# Editing a nanobody against ribosomal protein uL22

The target is bacterial large ribosomal subunit protein uL22: MEVTASQKSLQMSPRKVRLVIDIIRGKKAMESLAMLKFMDKAAAKPIAKTLKSAMHNATHNHNLKAEDLYVSAIAANCAPMSKRMQPRSHGQADRIHKRATHLMITVSDKKL

The starting nanobody, numbered sequentially rather than by an antibody scheme: EVQLVESGGGLVQAGGSLRLSCVASGINFGDGFNAWYRQPPGNERDWVATIWERSTLEADSVKGRFTVSRDNAKNTLYLQMNSLEPEDTATYYCWDLDNDIWGQGTLVTVSS

Structure prediction before any mutation:
Amino acid sequence: MEVTASQKSLQMSPRKVRLVIDIIRGKKAMESLAMLKFMDKAAAKPIAKTLKSAMHNATHNHNLKAEDLYVSAIAANCAPMSKRMQPRSHGQADRIHKRATHLMITVSDKKL
Amino acid sequence: EVQLVESGGGLVQAGGSLRLSCVASGINFGDGFNAWYRQPPGNERDWVATIWERSTLEADSVKGRFTVSRDNAKNTLYLQMNSLEPEDTATYYCWDLDNDIWGQGTLVTVSS
């Protein structure tokens, strides 16, 4: 049984997020949440929030036991960029400044 | 003012048992995410056990020997430590996620 939670438009680069997710992928969810507290990384907080949401859904909506949950999948992708061309903004600077992450965390009651 | 106070530490011989207590004031533990950590002399603080709602998980190094529990009527978190080994010597801390608060710690010394 797999349960997924997501955080859209997380204001941080996917690379920074991926450094943290590689540490927790495949671990027990309750242990991972405790570990994220000790990480001195900005990404640890939103990852912990998203992980807690997935765990809560699993335990309350699907009657799973929290101690049996693993972080089975976690992905940090660039957030979708949707730009609308407007005549007065077309000549704006070419600055690239939307570095956002679509974070997805899946927990499962099956290891690996 | 929110405060966590650990107690129950002391000197015990190897193979012995202790029960640590952590009493909260200013907050209620409730069904929240609470944990025990320990810091061996000269080392970093390590995760020991976690309780969330009715689910518990203990670290592999203490699994089968330590048990975390919570008594909400007394607003107290417990760590039952059995079959103690010299490697269990550390200052033990309790932690509350929702308030991000630690107790002052209680020292456990296990001698052979």

Every structure and every effect on binding described here comes from a computer model's assessment of the interface, and none is measured.

## Round 1

The first edit puts aspartate in place of Leu57, a framework residue that rests against the target's Lys28, Met30 and Glu31. Predicted affinity is much lower, so the starting design remains the baseline. The variant cannot be placed reliably on the target, but a short, charged side chain is probably a poor substitute for leucine's nonpolar contact.

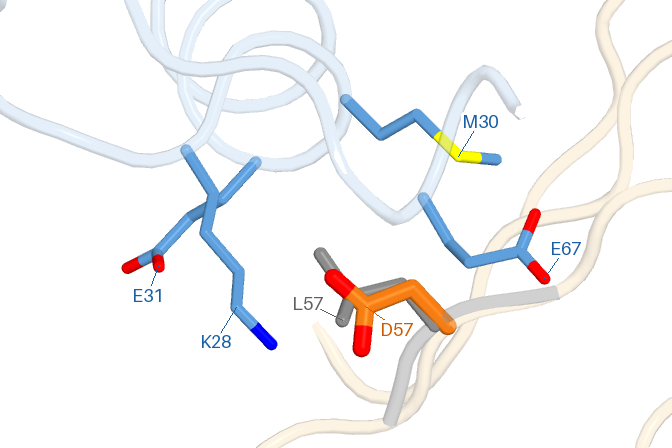
Aspartate (orange) in place of Leu57 (gray), with target residues Lys28, Met30, Glu31 and Glu67 in blue. Only one of the repeated predictions is pictured each time, with dashes for its possible hydrogen bonds; the text follows the consensus of the predictions, so the two can differ.

## Round 2

This round combines lysine in place of Ser55 with aspartate in place of Trp95. In CDR2, Ser55 touches the target's Met30 and hydrogen-bonds to its Glu67 and Ala66 backbone; in CDR3, Trp95 lies against target Lys37.

The pair lowers predicted affinity and is dropped. No dependable binding arrangement emerges, and either edit could be responsible.

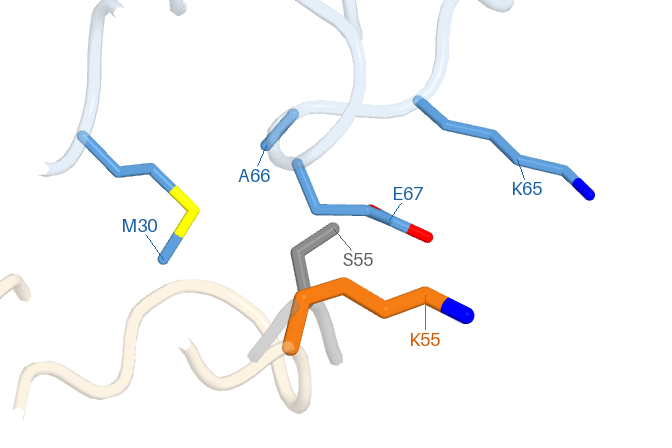
Lysine in place of Ser55, near target Met30, Lys65, Ala66 and Glu67.

## Round 3

Glutamine in place of Trp52 accompanies aspartate in place of Leu57. The CDR2 tryptophan contacts target Met55, His56 and Ala66, while the leucine meets target Lys28, Met30 and Glu31.

Predicted affinity comes out far lower, and the baseline stands. The modelled complex is too uncertain to interpret. Since the aspartate is already damaging alone, this round says little about the glutamine.

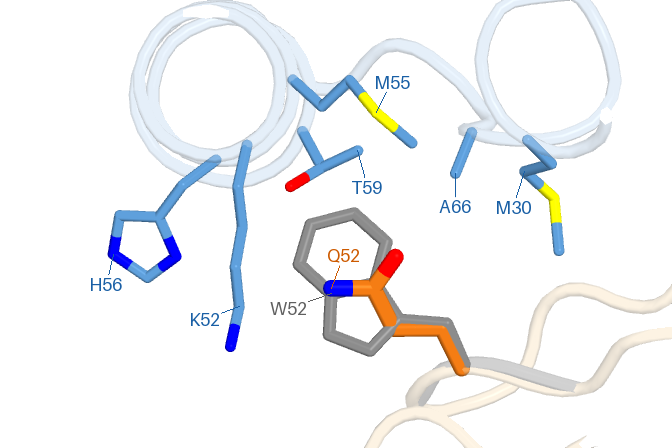
Glutamine in place of Trp52, with the variant overlaid on the earlier design's pose beside target Met55, His56, Thr59 and Ala66.

## Round 4

The edits are asparagine in place of Gly32 and methionine in place of Trp95. Gly32, in CDR1, has no consistent contact with the target, and Trp95 leans on target Lys37.

Predicted affinity is much higher, and both edits enter the baseline. Neither new residue contacts the target steadily. However, the binder's Leu97 now lies against target Lys37 and hydrogen-bonds to it through the leucine backbone, while the binder's Phe33 trades target Ala34 for Met55. The edits may let their neighbours settle more favorably, though neither can be credited separately.

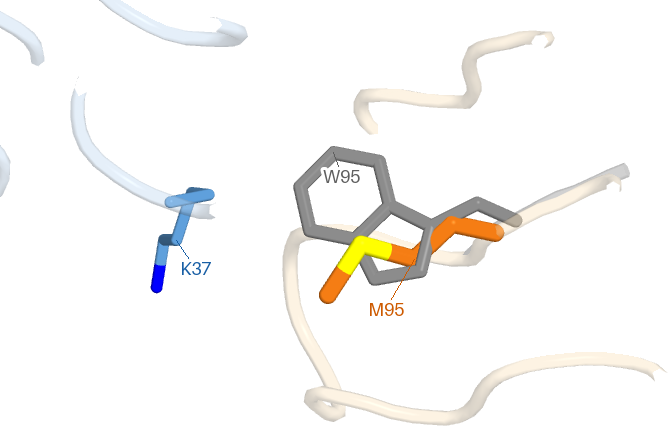
Methionine in place of Trp95, beside target Lys37.

## Round 5

Aspartate in place of Leu57 is tried on the new baseline, where the leucine touches target Lys28 and Met30. The result is a far lower predicted affinity, and the edit is discarded.

Asp57 forms a salt bridge with target Lys28 and still reaches Met30, but the binder's Lys63 now sits near that same target lysine. Repulsion between the lysines and the loss of nonpolar surface may outweigh the new ion pair.

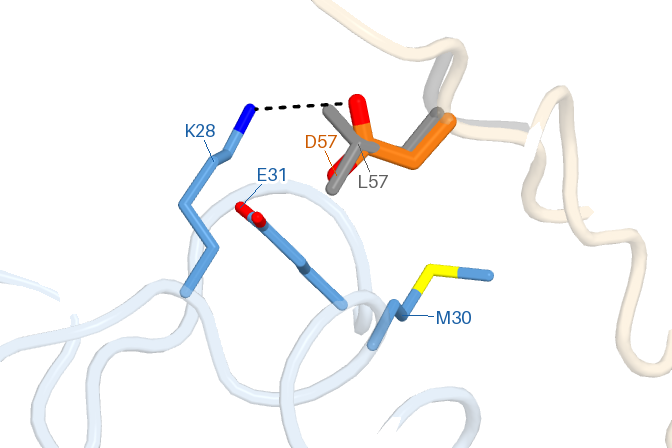
Aspartate in place of Leu57, with target Lys28, Met30 and Glu31.

## Round 6

Next comes lysine in place of Ser55, whose small side chain sits among target Met30, Ala66 and Glu67 and hydrogen-bonds to the glutamate. Predicted affinity is sharply lower, leaving the baseline unchanged.

The model finds no convincing fit. Although lysine could in principle pair with that glutamate, it may be too long for the space serine occupies.

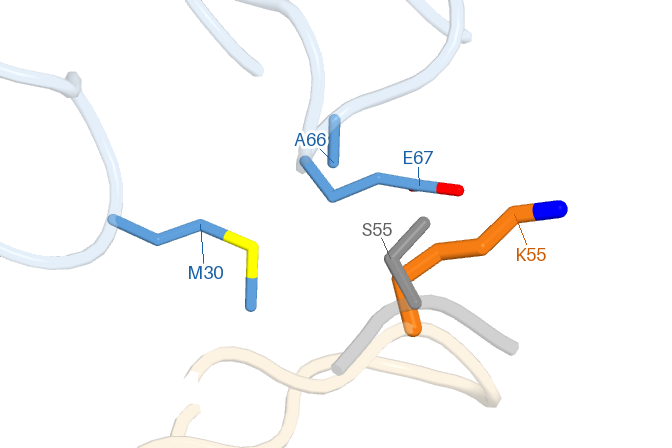
Lysine in place of Ser55, with target Met30, Ala66 and Glu67.

## Round 7

Tyrosine goes in place of Leu57, the binder's contact with target Lys28 and Met30. The variant has lower predicted affinity and is set aside.

Tyr57 keeps those partners and adds target Glu31, so the contacts alone do not explain the loss. Leucine's shape may suit this surface better than a rigid ring.

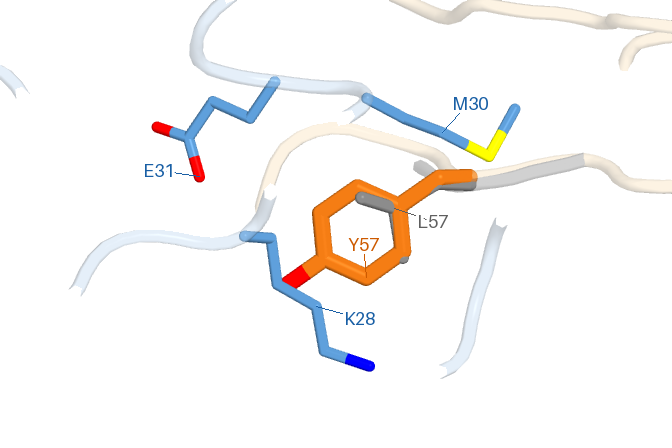
Tyrosine in place of Leu57, near target Lys28, Met30 and Glu31.

## Round 8

Glycine in place of Ser55 is paired with isoleucine in place of Leu97. The serine touches target Met30 and Ala66 and bonds to Glu67; the CDR3 leucine contacts target Ala34 and Lys37, with a backbone hydrogen bond to the latter.

Together they give much lower predicted affinity, and neither is kept. The binder's placement becomes uncertain. Glycine removes a hydroxyl and adds flexibility, while isoleucine branches closer to the backbone, and either change could disturb the fit.

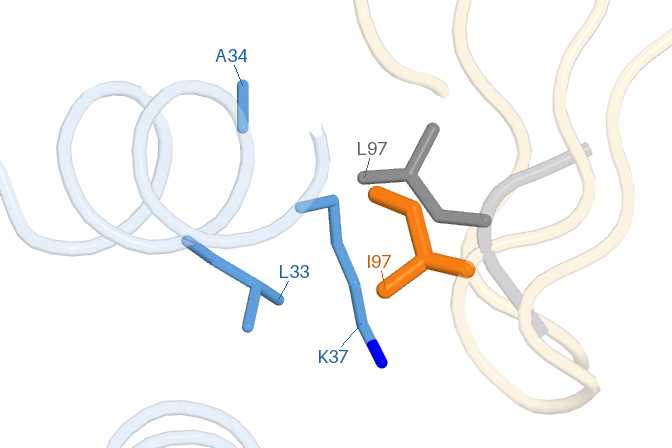
Isoleucine in place of Leu97, with target Leu33, Ala34 and Lys37.

## Round 9

This edit puts lysine in place of Leu57, which lies against target Lys28 and Met30. Predicted affinity is far lower, so leucine stays.

There is no trustworthy complex to inspect, though repulsion from target Lys28 is plausible. With acidic, basic and aromatic replacements all losing, the broader inference is that this position prefers a medium-sized aliphatic side chain.

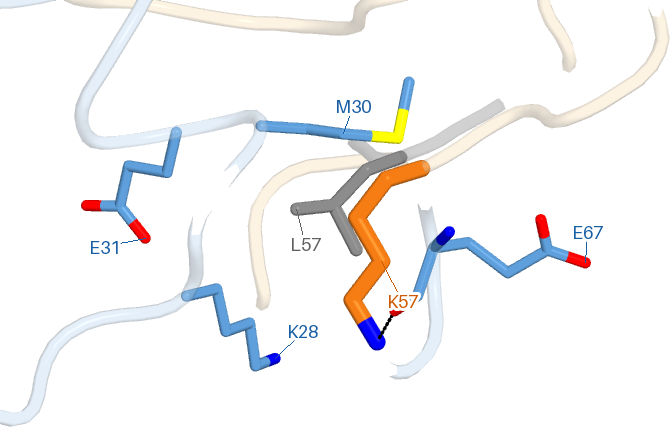
Lysine in place of Leu57, near target Lys28, Met30, Glu31 and Glu67.

## Round 10

Glutamine goes in place of Trp52, whose ring in this baseline spans target Met55, His56, Thr59, His60 and Ala66. Predicted affinity is higher, and this variant becomes the baseline.

Gln52 only grazes the target, but the binder's Phe33 gains target His56 and Ala66, and its Asp31 hydrogen-bonds to target His60. The binder gives up Glu53's hydrogen bond to that histidine and Asp98's salt bridge to target Lys52. Removing the bulky ring probably lets CDR1 move in. In round 3, the accompanying aspartate may have hidden this benefit, although the baseline also differs.

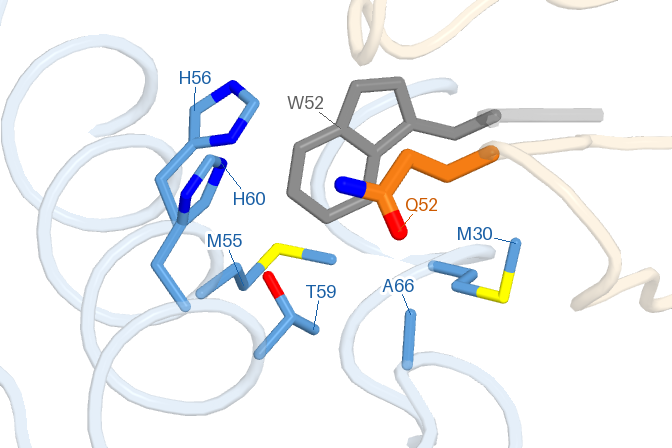
Glutamine in place of Trp52, among target Met30, Met55, His56, Thr59, His60 and Ala66.

## Round 11

The round tests serine in place of Asn32 and phenylalanine in place of Gln52. Both existing residues brush target His56, and the glutamine also skims target Met30, Thr59 and Ala66.

With predicted affinity much lower, the pair is rejected. Ser32 has no stable contact, and Phe52 rests on target His56, Thr59 and Ala66. The binder's Phe33 loses target Met30 and Ala66, and its Asp31 loses the bond to target His60. This fits the idea that a ring at position 52 competes with CDR1, but the serine may contribute.

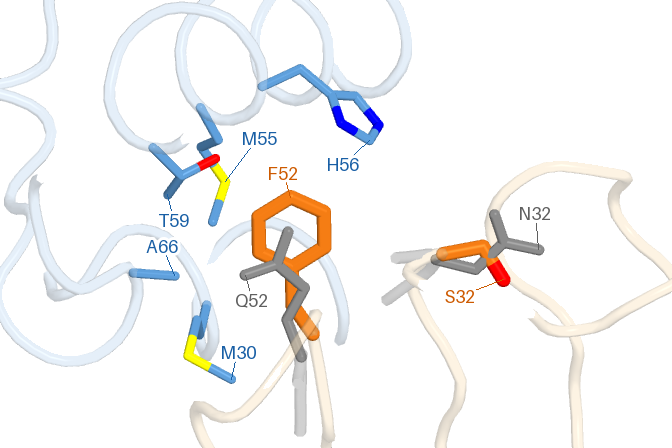
Phenylalanine in place of Gln52 and serine in place of Asn32, near target Met30, His56, Thr59 and Ala66.

## Round 12

Leucine in place of Asp31 comes with phenylalanine in place of Leu97. The aspartate hydrogen-bonds to target His60; the leucine covers target Leu33, Ala34 and Lys37, its backbone bonding to that lysine.

Predicted affinity is lower, and the baseline holds. Leu31 makes only glancing contact with target His56 and His60. Phe97 covers the same patch as before, but its backbone bond moves to target Lys52, and the binder's Phe33 and Ser55 lose target Met30. The missing histidine bond or a shift caused by the larger ring could account for the decline.

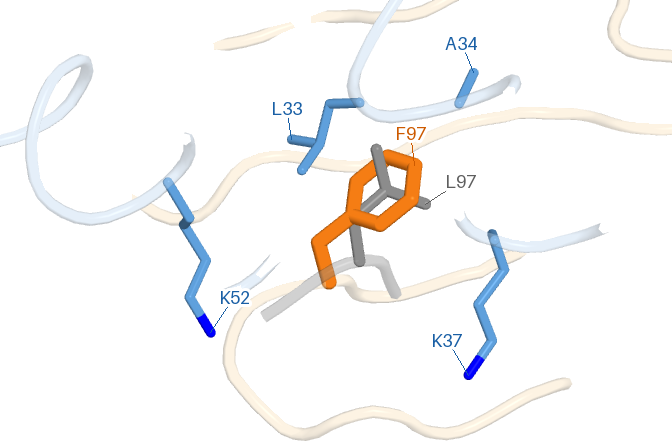
Phenylalanine in place of Leu97, with target Leu33, Ala34, Lys37 and Lys52.

## Round 13

Here tryptophan goes in place of Phe33, which nestles among target Met30, Leu33, Met55, His56 and Ala66. The edit lowers predicted affinity and is not retained.

Trp33 reaches target Lys52 but loses His56 and Ala66. Hydrogen bonds from binder Asp31 to target His60 and from binder Ser55 to the target's Ala66 backbone also disappear. The bigger ring seems to displace its neighbours.

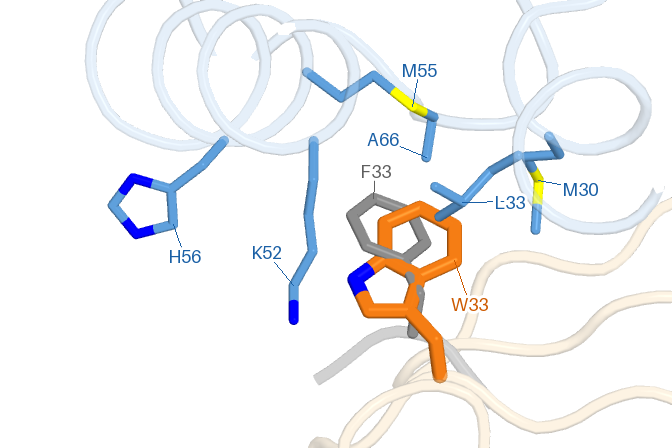
Tryptophan in place of Phe33, among target Met30, Leu33, Lys52, Met55, His56 and Ala66.

## Round 14

The edit is glutamate in place of Asp98, a CDR3 residue that hydrogen-bonds to target His56 and, through its backbone, to target Lys52. Predicted affinity ends up lower, so aspartate remains.

Glu98 keeps the histidine bond and forms a salt bridge with the lysine, but the backbone bond is gone. An ion pair between long, flexible side chains may be worth less than the bond it replaces.

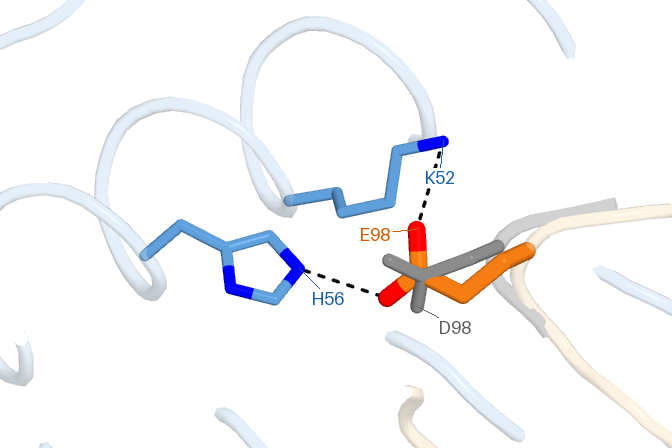
Glutamate in place of Asp98, beside target Lys52 and His56.

## Round 15

Isoleucine in place of Thr50 joins tyrosine in place of Asp100. In CDR2, the threonine touches target Met30 and hydrogen-bonds to its backbone; in CDR3, the aspartate forms a salt bridge with target Lys37.

Far lower predicted affinity rules out the pair. Ile50 contacts target Met30 and Ala34 without the hydrogen bond, and Tyr100 lies along target Lys37, hydrogen-bonding to it. The binder's Ser55 also loses its bond to target Glu67. Extra bulk apparently cannot repay the lost polar interactions, though each edit's share is unknown.

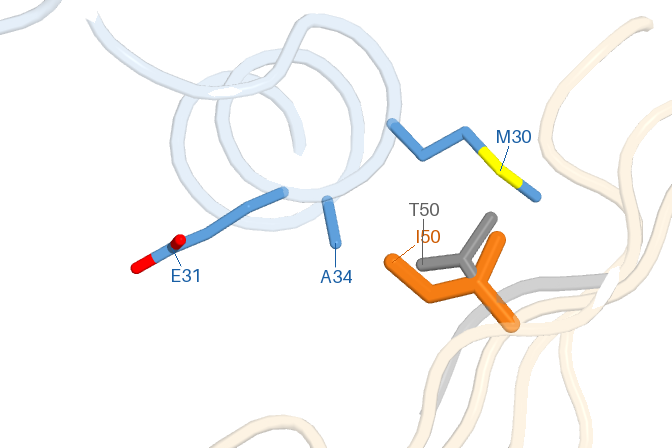
Isoleucine in place of Thr50, near target Met30, Glu31 and Ala34.

## Round 16

This variant has tyrosine in place of Phe33 and aspartate in place of Leu97. The phenylalanine meets target Met30, Leu33, Met55, His56 and Ala66, and the leucine meets target Leu33, Ala34 and Lys37.

Its predicted affinity is much lower, and neither edit carries forward. The model cannot settle on a complex. Both edits bring polar groups to largely nonpolar contacts, where shedding water is probably costly.

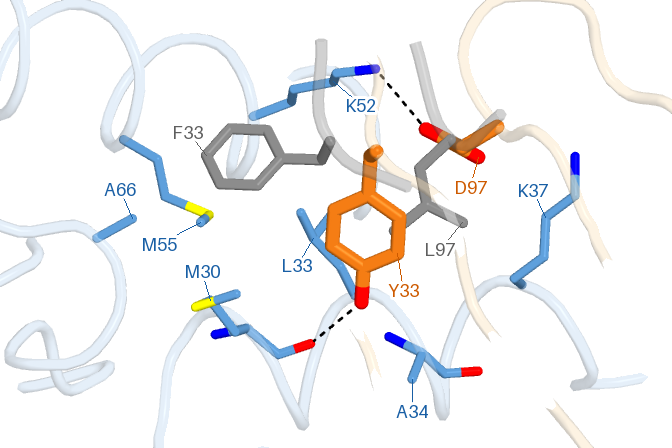
Tyrosine in place of Phe33 and aspartate in place of Leu97, with target Met30, Leu33, Ala34, Lys37 and Met55.

## Round 17

Serine in place of Asp31 is combined with lysine in place of Phe33. The aspartate bonds to target His60, while the ring occupies the patch around target Met30, Leu33 and Met55.

Predicted affinity is far lower, and the baseline is kept. No reliable contacts can be read. A charge in that hydrophobic patch is a likely cause, but its effect cannot be separated from the serine's.

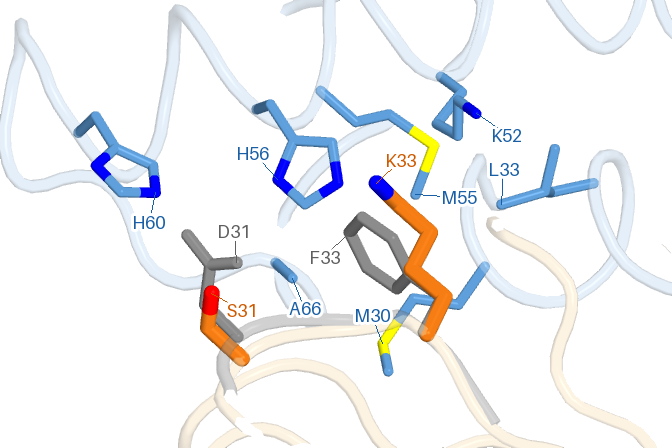
Lysine in place of Phe33 and serine in place of Asp31, overlaid on the earlier design's pose near target Met30, Leu33, Met55 and His60.

## Round 18

Leucine goes in place of Phe33, the ring contacting target Met30, Leu33, Met55, His56 and Ala66. This leaves predicted affinity much lower, so phenylalanine stays.

The new leucine reaches only the target's Leu33. The binder also loses the hydrogen bonds from Asp31 to target His60 and from Thr50 to the target's Met30 backbone. Hydrophobicity alone appears insufficient: leucine seems too small here, just as tryptophan seems too large.

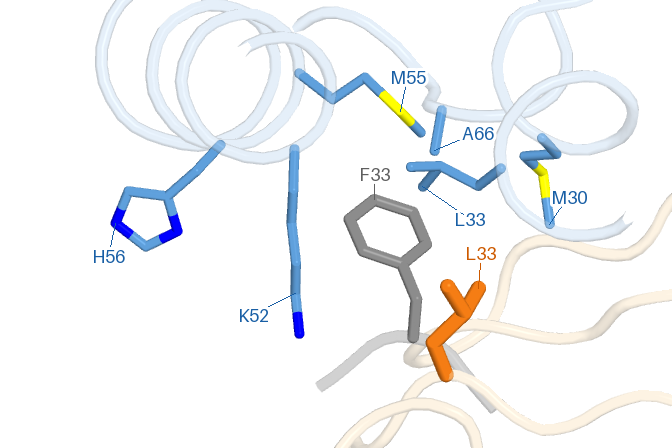
Leucine in place of Phe33, among target Met30, Leu33, Lys52, Met55, His56 and Ala66.

## The resulting design

The best design overall is the baseline from round 10: EVQLVESGGGLVQAGGSLRLSCVASGINFGDNFNAWYRQPPGNERDWVATIQERSTLEADSVKGRFTVSRDNAKNTLYLQMNSLEPEDTATYYCMDLDNDIWGQGTLVTVSS

It carries asparagine in place of Gly32, glutamine in place of Trp52 and methionine in place of Trp95. Its predicted affinity is much higher than that of the start, and its interface is modelled with confidence.

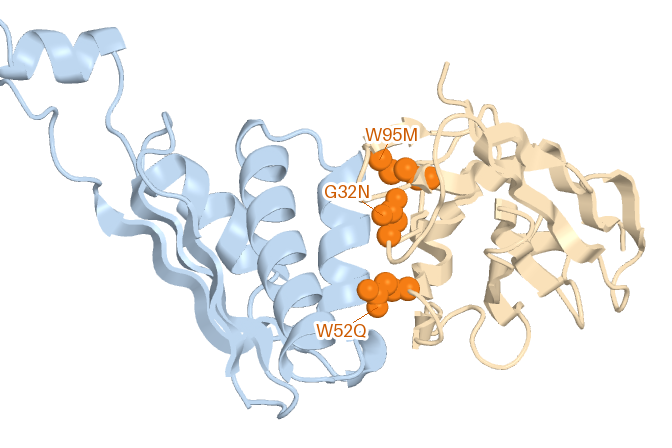
The whole final complex, with the target pale blue, the binder pale orange and the side chains that differ from the start as orange spheres.

## What this target wants from a binder

On this mostly helical surface, the predictions favor closely sized hydrophobic side chains: phenylalanine at binder position 33 for the patch around target Met30, Leu33 and Met55, and leucine at 57 against target Lys28 and Met30. Leucine at 97, against target Leu33, Ala34 and Lys37, also appears preferred, though it is changed only in paired edits. The unedited framework residues Tyr37, Trp47 and Trp102 together cover target Glu31, Ala34 and Phe38.

Around these, the favored design uses short polar residues. Binder Asp31 bonds to target His60, Thr50 to the target's Met30 backbone, Ser55 to target Ala66 and Glu67, Asp98 to target Lys52 and His56, and Asp100 to target Lys37. Glutamine is favored over tryptophan at binder position 52, probably because it leaves room for Phe33, and methionine at 95 may similarly help Leu97.

The predictions argue against charging the hydrophobic positions, resizing the binder's Phe33, or lengthening its Ser55 or Asp98. They favor preserving close fit and backbone hydrogen bonds over adding a salt bridge at their expense.